# Antibody Fv design against a Desmospora HPr family protein

The target is a PTS HPr component family protein from Desmospora, possibly a single domain of it.

Target sequence: MRVERTLYVERIWSIQEMAVFVSMARELDNPITLEYRSGTANGKGLLGIVSLMMKVTTGETIRLVVSGSGASDAMAALLKQLPLGIVADPKNQNCVSHTL

Starting Fv (chains numbered sequentially; H: marks heavy-chain residues, L: light-chain residues, and target residues have no prefix): VH: QVHLQQSGAELMKPGASVKISCKATGYNFIIYYMEWVKQRPGHGLEWLGEIKPAFNLTHYNEKFKGKATFTTDTSSNTAYMQLSSLTSEDSAVYYCSRPDLYRNKFYWGQGTSVTVSS VL: DIVMTQATPSIPVTPGESVSISCRSNKSLVDSDGKSFLYWFLQRPGQSPRLLIFRASNRASGVPDRFSGSGSGTAFTLRISRVEAADVGIYFCLQLLQTPYTFGAGTKLELK

Predicted starting complex, target first:
């Protein structure tokens, strides 16, 4: 199973925000990938996430990809960890929590 | 194993404030929301709101905004809820809870009774 | 706000009976993925709530198969086959679709 969400970057993530996201990703059994343009990063690796996010500017989008069994529940857990200023695809804003 | 231990019962006078604690063990306290719930006989259960220790992120039920205030102490893995300007309507049992919707579990504290007497 | 209604406040039962408990919402609890964010809990006297059913129809770990949930959207049913003495307590539904999260008022299951 593969689930993906487009994340709208309204503000650049801090390293602490990236670390919290990675910490949640490591709590999940699923493969997790963050994609920006042609680049990818393992969602469970802080250095890769930092390197990828340094290329992103405000107003751009990135793609969060979760695969494997229970991917939709894992996605919901990850979306709760989004830093302030990151907005998931509008069709999914009501999935698990009203706010992130 | 995940465990939530709440502070003991409180007997309070109207107009005072009270602070309830919820000590968490057995999981990464920083990254998960803690939910607060009020249970009053005849009024059922009401969700007060939630706090995630990372970045002190709070969401309040609008009905209780200004009444309840959530904080955490990450050095002791403890969440707090303060109730201000107490009235008899605040007399209830209060729970902390940590849902795990990925694993389809809920963890609850044992509840803290608050009694506001005239 | 989503209003959760449990119309029946109390149900007296004899052990061995089957019982159904209803819960209704004033708005659909279906998310964009087609899942109903409706949860059932049991609270025994003097205890914290215990999760029975998640997402309308799925039994939580350790919950006997005589408990089952059904329904979607706005109308939900918890069924208990062959009620036992240990099943007494208050059953309530909870919606987790949107904040503020809201509970039904509860349905008390009592032995006759």
């Amino acid at each position: 199973m593969r689930v993906e969400r487009t994340l709208y970057v309204e503000r650049i993530w801090s390293i602490q925000e990236m670390a919290v996201f990675v910490s949640m990703a490591r709590e999940l059994d699923n493969p997790i990938t963050l994609e920006y343009r042609s680049g990818t990063a393992n969602g469970k690796g802080l250095l890769g996430i930092v390197s990828l996010m340094m290329k992103v500017t405000t107003g751009e989008t990135i793609r969060l990809v979760v695969s494997g069994s229970g991917a939709s529940d894992a996605m919901a857990a990850l979306l709760k960890q989004l830093p302030l200023g990151i907005v998931a695809d509008p069709k999914n804003q009501n999935c698990v929590s009203h706010t992130l | 194993q995940v465990h939530l231990q709440q502070s003991g019962a409180e007997l309070m006078k109207p107009g005072a404030s009270v602070k309830i604690s919820c000590k968490a063990t057995g999981y990464n306290f920083i990254i998960y929301y803690m939910e607060w719930v009020k249970q009053r006989p005849g009024h059922g259960l009401e969700w007060l709101g939630e706090i995630k220790p990372a970045f002190n992120l709070t969401h309040y039920n609008e009905k209780f905004k200004g009444k309840a205030t959530f904080t955490t102490d990450t050095s002791s893995n403890t969440a707090y809820m303060q109730l201000s300007s107490l009235t008899s309507e605040d007399s209830a049992v209060y729970y902390c809870s940590r849902p795990d919707l990925y694993r389809n579990k809920f963890y609850w504290g044992q509840g803290t009774s608050v009694t506001v007497s005239s | 706000d989503i209003v959760m209604t449990q119309a029946t406040p109390s149900i007296p039962v004899t052990p061995g009976e089957s019982v159904s408990i209803s819960c209704r919402s004033n708005k659909s609890l279906v998310d964009s993925d087609g899942k109903s964010f409706l949860y059932w809990f049991l609270q025994r006297p003097g205890q914290s709530p215990r999760l029975l059913i998640f997402r309308a129809s799925n039994r939580a770990s350790g919950v006997p198969d005589r408990f089952s949930g059904s329904g979607s959207g706005t109308a939900f049913t918890l069924r208990i086959s062959r009620v036992e003495a240990a099943d007494v307590g208050i059953y309530f539904c909870l919606q987790l679709l949107q904040t503020p999260y809201t509970f039904g008022a509860g349905t008390k299951l009592e032995l006759k």

All structures and outcomes here are computed predictions, with no experimental confirmation.

1. With H:L57N and H:N104H, the design ranks higher than the start and becomes the incumbent. Position 57 in CDR-H2 makes no lasting contact as either residue, while H:His104 in CDR-H3 grazes Asp73, which the asparagine did not. The pose also shifts, and so small a contact does little to explain the gain.

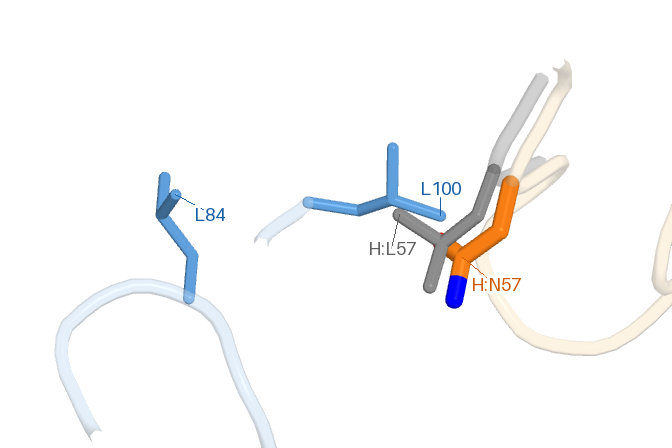
H:L57N near Leu84 and Leu100, with the old side chain in gray, the new one in orange and target residues in blue. These views use one predicted model apiece and draw its polar contacts as dashes; some don't hold up in repeat predictions, and the text doesn't count them.

2. H:I30T, H:Y102K and L:Q98D together are predicted to be deleterious. H:Tyr102 in CDR-H3 lies against Leu28, Asp73 and Ala74 and hydrogen-bonds to Asn30 and the Asp29 backbone. Lysine keeps the packing partners and forms a salt bridge with Asp29, but loses those hydrogen bonds, suggesting that the phenol ring suits this site better. The other substituted positions stay off the target.

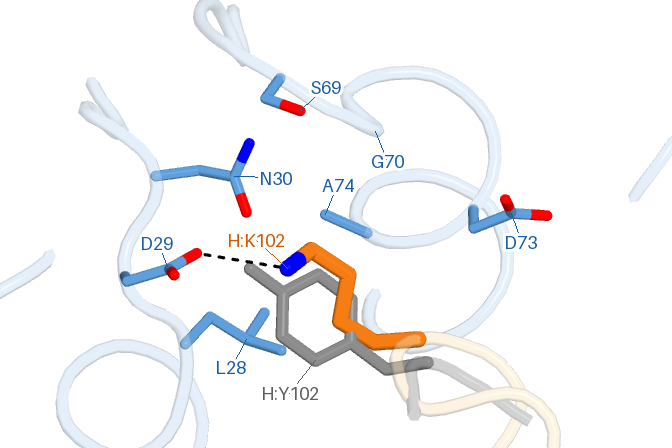
H:Y102K beside Leu28, Asp29, Asn30, Asp73 and Ala74.

3. The variant carrying H:N57L and H:R103N is expected to be a weaker binder than the incumbent. The restored leucine meets Leu84 in a shifted pose, but position 103 loses its hydrogen bond to the Glu27 backbone. Asparagine may be too short to reach where arginine does.

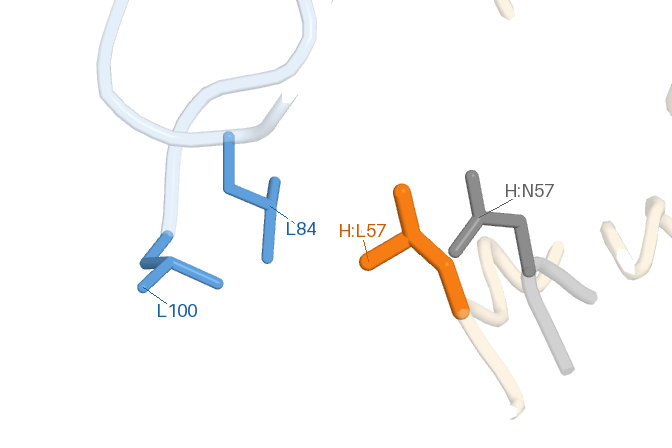
H:N57L near Leu84 and Leu100.

4. Combining H:Y33Q, L:D33Y and L:L97H ranks lower. Glutamine keeps the CDR-H1 tyrosine's contact with Lys80 and adds a hydrogen bond to Gln81. L:Tyr33 reaches Val3 and the Glu4 backbone, while position 97 remains out of contact. The pose moves and H:Tyr32 loses its packing against Glu27, so the additions may come at the expense of the existing fit.

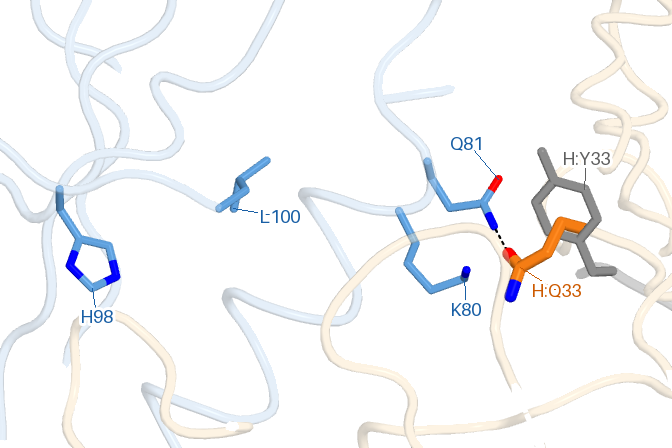
H:Y33Q with Lys80, Gln81, His98 and Leu100.

5. H:Y32S, H:F55N and L:L97I are predicted to be strongly deleterious. H:Tyr32 rests on Met24 and Glu27, hydrogen-bonding to the latter, and H:Phe55 covers Gln16, Glu17 and Val20. In a shifted pose, their small polar replacements only brush Gln81 and Glu17, respectively, and L:Ile97 grazes Asn94. Losing aromatic cover over this helical surface is the likely cost.

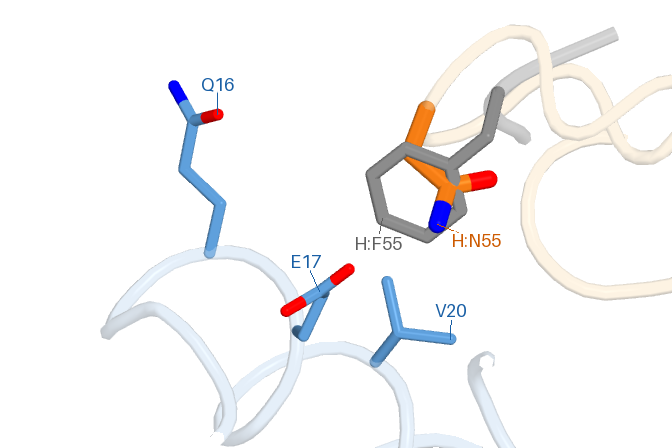
H:F55N facing Gln16, Glu17 and Val20.

6. A design with H:L101F and L:D31V ranks lower. In CDR-H3, a faint contact with Asp73 gives way to phenylalanine packing against Lys80, and in CDR-L1 a slight touch moves from Asn92 to Val96. The pose shifts, but the contacts offer no clear reason for the decline.

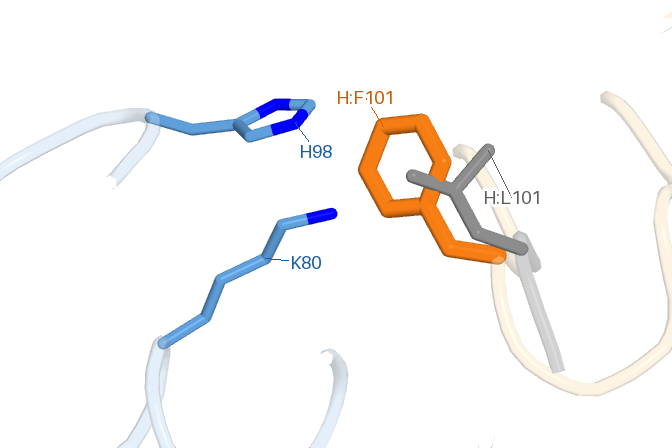
H:L101F near Lys80 and His98.

7. H:P99L, L:S32P and L:L97M yield what is expected to be a stronger binder, and all are carried forward. Heavy-chain position 99 stays off the target, L:Pro32 lies against Arg5 where serine met Asn92, and L:Met97 brushes Asn94 and Cys95. Elsewhere, H:Glu35 gains a salt bridge with Lys80, H:Tyr33 meets Gln81 and H:Asn57 meets Leu84, though H:Ile31 loses its backbone hydrogen bond to Gln81. Moving a proline out of one loop and adding one to another may help indirectly, by changing loop shape.

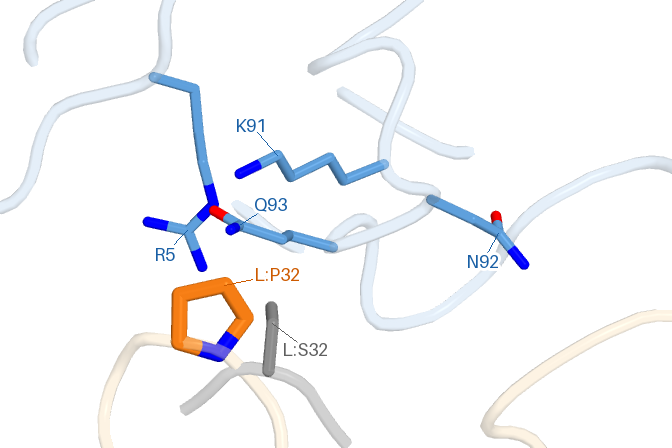
L:S32P with Arg5, Lys91, Asn92 and Gln93.

8. The set H:I30T, L:D31M and L:F37Y is predicted to be beneficial and gives the new incumbent. L:Met31 trades the aspartate's salt bridge with Arg5 for packing against Cys95 and Val96, nonpolar partners that plausibly suit methionine. L:Tyr37 keeps the contact with Ala76 and moves from Cys95 to Val96, while position 30 still touches nothing. H:Leu101 now rests on Ala77, and the H:Tyr33 backbone hydrogen-bonds to Gln81. No single substitution can be credited.

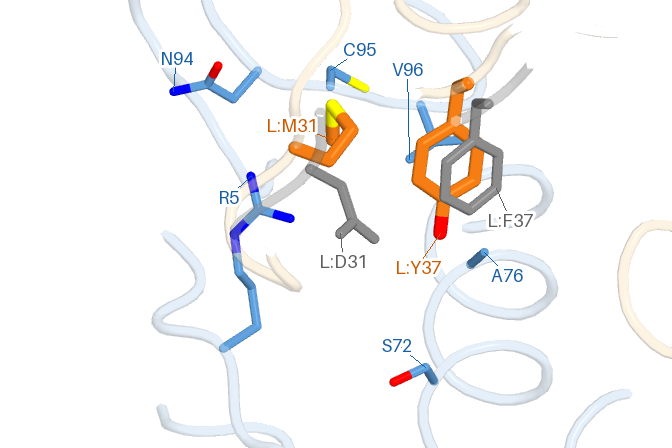
L:F37Y and L:D31M near Arg5, Ala76, Cys95 and Val96.

9. Adding L:V30S, L:D33L and L:T99Q makes for a lower-ranking design. Serine drops a faint contact with Asn94, leucine reaches Met75 and Ala76 where aspartate skimmed Ser72, and glutamine retains the contact with His98. However, the H:Tyr33 backbone bond to Gln81 and the H:Leu101 contact with Ala77 disappear, which may outweigh the new packing.

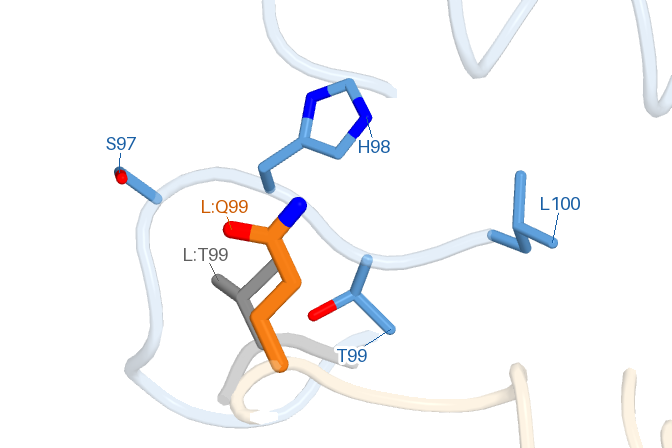
L:T99Q beside Ser97, His98, Thr99 and Leu100.

10. With H:L101R, H:R103N and L:T99I, the Fv is expected to be a much weaker binder. No reliable complex is modelled, so the new contacts are unknown. The original residues engage Ala77 and Lys80, the Glu27 backbone, and His98, respectively. Arginine at 101 would bring positive charge close to Lys80, one possible source of the penalty.

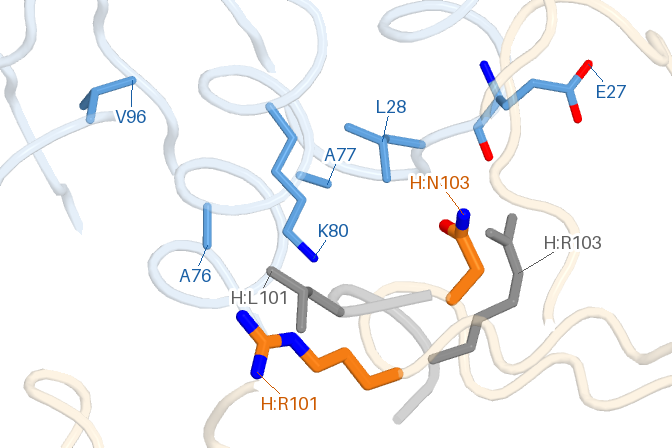
H:L101R and H:R103N with Glu27, Leu28, Ala77 and Lys80.

11. L:Y37N, L:T99K and L:Y101D rank lower as a group. Asparagine gives up the ring's packing on Ala76 and Val96 and merely grazes Ser97. In CDR-L3, lysine leaves His98, and aspartate loses the tyrosine's hydrogen bond to Lys80. Despite its complementary charge, aspartate is probably too short to reach that lysine.

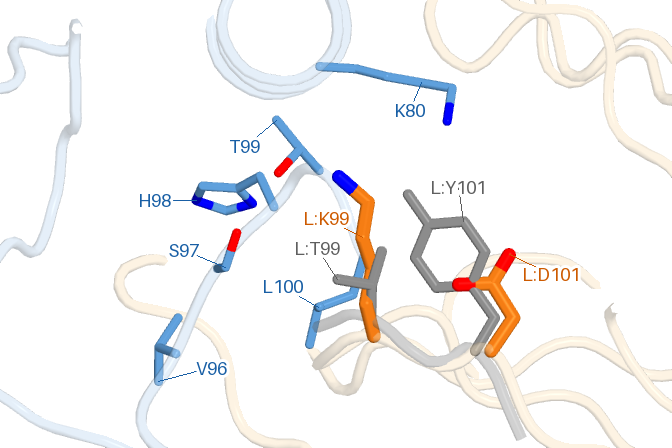
L:T99K and L:Y101D near Lys80, Val96 and His98.

12. The pair H:L101I and L:D33E is predicted to be deleterious. Leucine sits against Ala77 and Lys80, whereas isoleucine only skims Asp73, Ala76, Lys80 and Val96. The longer L:Glu33 forms a salt bridge with Arg5 and rests on Ser72, but H:Tyr32 and H:Tyr33 lose interactions with Gln81. Shape may matter at 101, since even an isomer of leucine packs less well here.

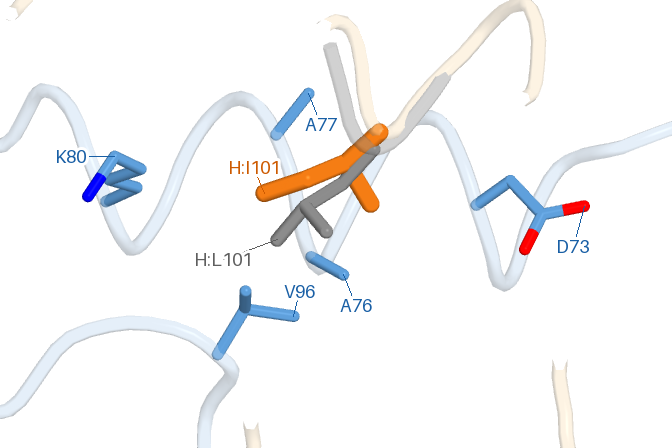
H:L101I among Asp73, Ala76, Ala77, Lys80 and Val96.

13. H:L101N with H:Y102I ranks far lower, and the variant cannot be placed on the target with confidence. Asparagine puts a polar group where leucine met Ala77 and Lys80, and isoleucine cannot make the tyrosine's side-chain hydrogen bonds. Either change could undermine the hold of CDR-H3.

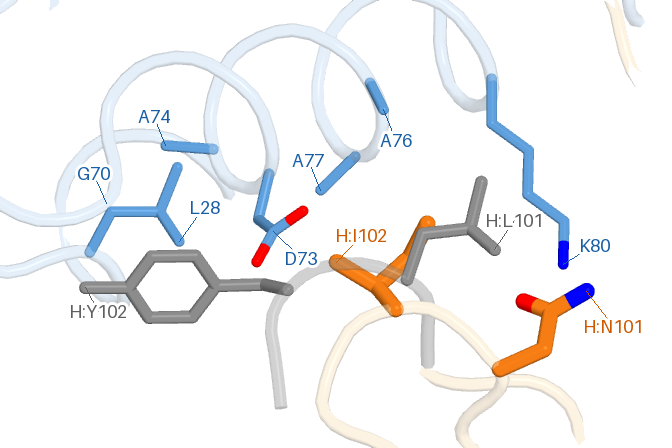
H:Y102I and H:L101N with Leu28, Asp73, Ala74, Ala77 and Lys80.

14. H:A54L and H:L101R are predicted to be severely deleterious, again with no dependable pose. The alanine in CDR-H2 only brushes Val20, and whether leucine fits there is unknown. Arginine at 101 is shared with trial 10, strengthening the suspicion that it suits the Ala77 and Lys80 surface poorly.

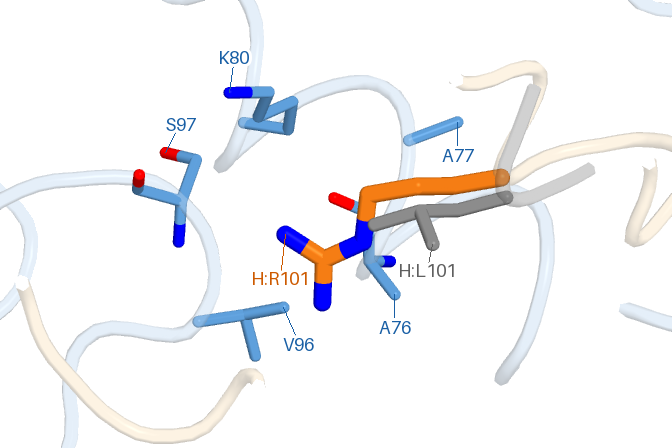
H:L101R, overlaid on the incumbent's pose, near Ala76, Ala77, Lys80 and Val96.

15. L:M31Y with L:M97I is predicted to be neutral, so the incumbent stays. Tyrosine leaves Cys95 and Val96 to pack against Leu79 and Leu100, hydrogen-bonding to Arg5 and the Leu100 backbone. The light touch of position 97 moves from Cys95 and Val96 to Thr99 and Leu100. One set of contacts appears to replace another of similar value.

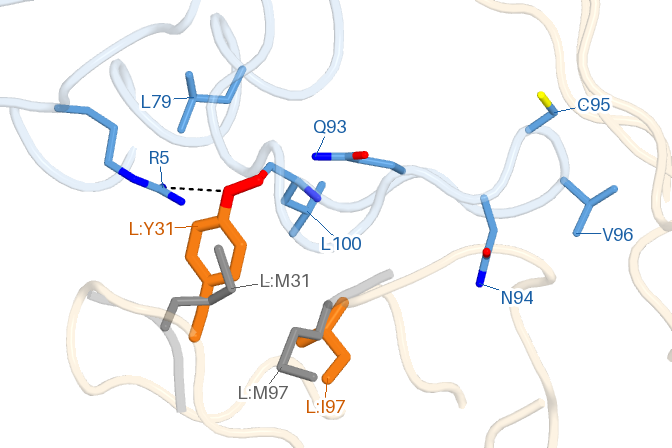
L:M31Y and L:M97I near Arg5, Leu79, Cys95, Val96 and Leu100.

16. H:N57L, L:M31D and L:M97I give what is expected to be a weaker binder. Position 57 contacts Leu84 either way, and the L:Ile97 backbone gains a hydrogen bond to Ser97. L:Asp31 leaves Cys95 and Val96 for a salt bridge with Arg5, which L:Asp33 also engages. As in trial 8, packing at position 31 seems preferable to the ion pair, though the effect is not isolated.

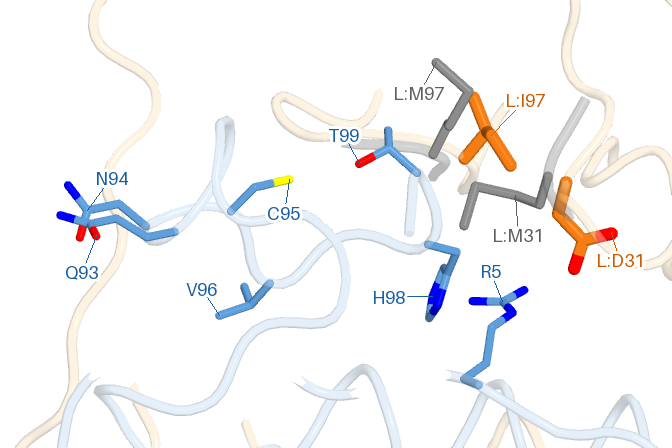
L:M97I and L:M31D near Arg5, Cys95, Val96 and His98.

The best design comes from trial 8 and carries H:I30T, H:L57N, H:P99L, H:N104H, L:D31M, L:S32P, L:F37Y and L:L97M. It ranks far higher than the start, and its interface is predicted with confidence.

Final Fv: VH: QVHLQQSGAELMKPGASVKISCKATGYNFTIYYMEWVKQRPGHGLEWLGEIKPAFNNTHYNEKFKGKATFTTDTSSNTAYMQLSSLTSEDSAVYYCSRLDLYRHKFYWGQGTSVTVSS VL: DIVMTQATPSIPVTPGESVSISCRSNKSLVMPDGKSYLYWFLQRPGQSPRLLIFRASNRASGVPDRFSGSGSGTAFTLRISRVEAADVGIYFCLQLMQTPYTFGAGTKLELK

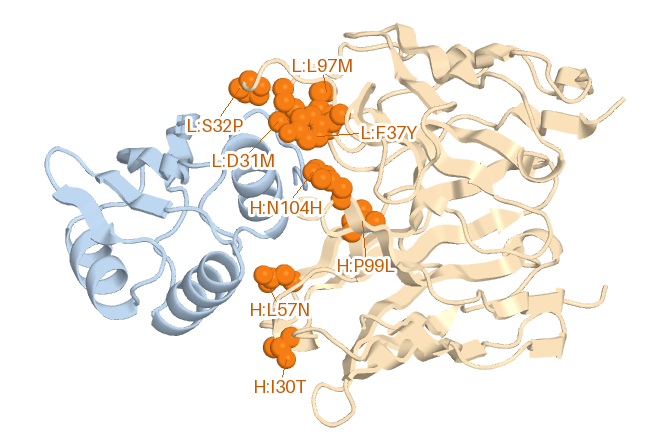
The final complex, with the target in pale blue, the binder in pale orange and side chains that differ from the start as orange spheres.

Because substitutions were made in groups, preferences at individual positions are inferences. The predictions favor aromatic rings at H:Tyr32 and H:Phe55, covering the helical surface from Gln16 to Glu27 alongside H:Ile31. In CDR-H3 they favor leucine at 101 against Ala77 and Lys80, tyrosine at 102 for packing and hydrogen bonding around Leu28 to Asn30, and arginine at 103 to reach the Glu27 backbone.

The charged target residues are met by complementary partners: Lys80 by H:Glu35, H:Glu50 and the hydrogen-bonding L:Tyr101, and Asp73 by L:Arg55 and H:His104. H:Tyr33 lies against Lys80 and Gln81. In CDR-L1, the predictions favor a large uncharged residue at 31, methionine or tyrosine, and a ring at 37 against Ala76 and Val96.

They disfavor small polar replacements for the interface aromatics, any of the tested alternatives to H:Leu101 (especially arginine or asparagine), and giving up packing for a salt bridge with Arg5.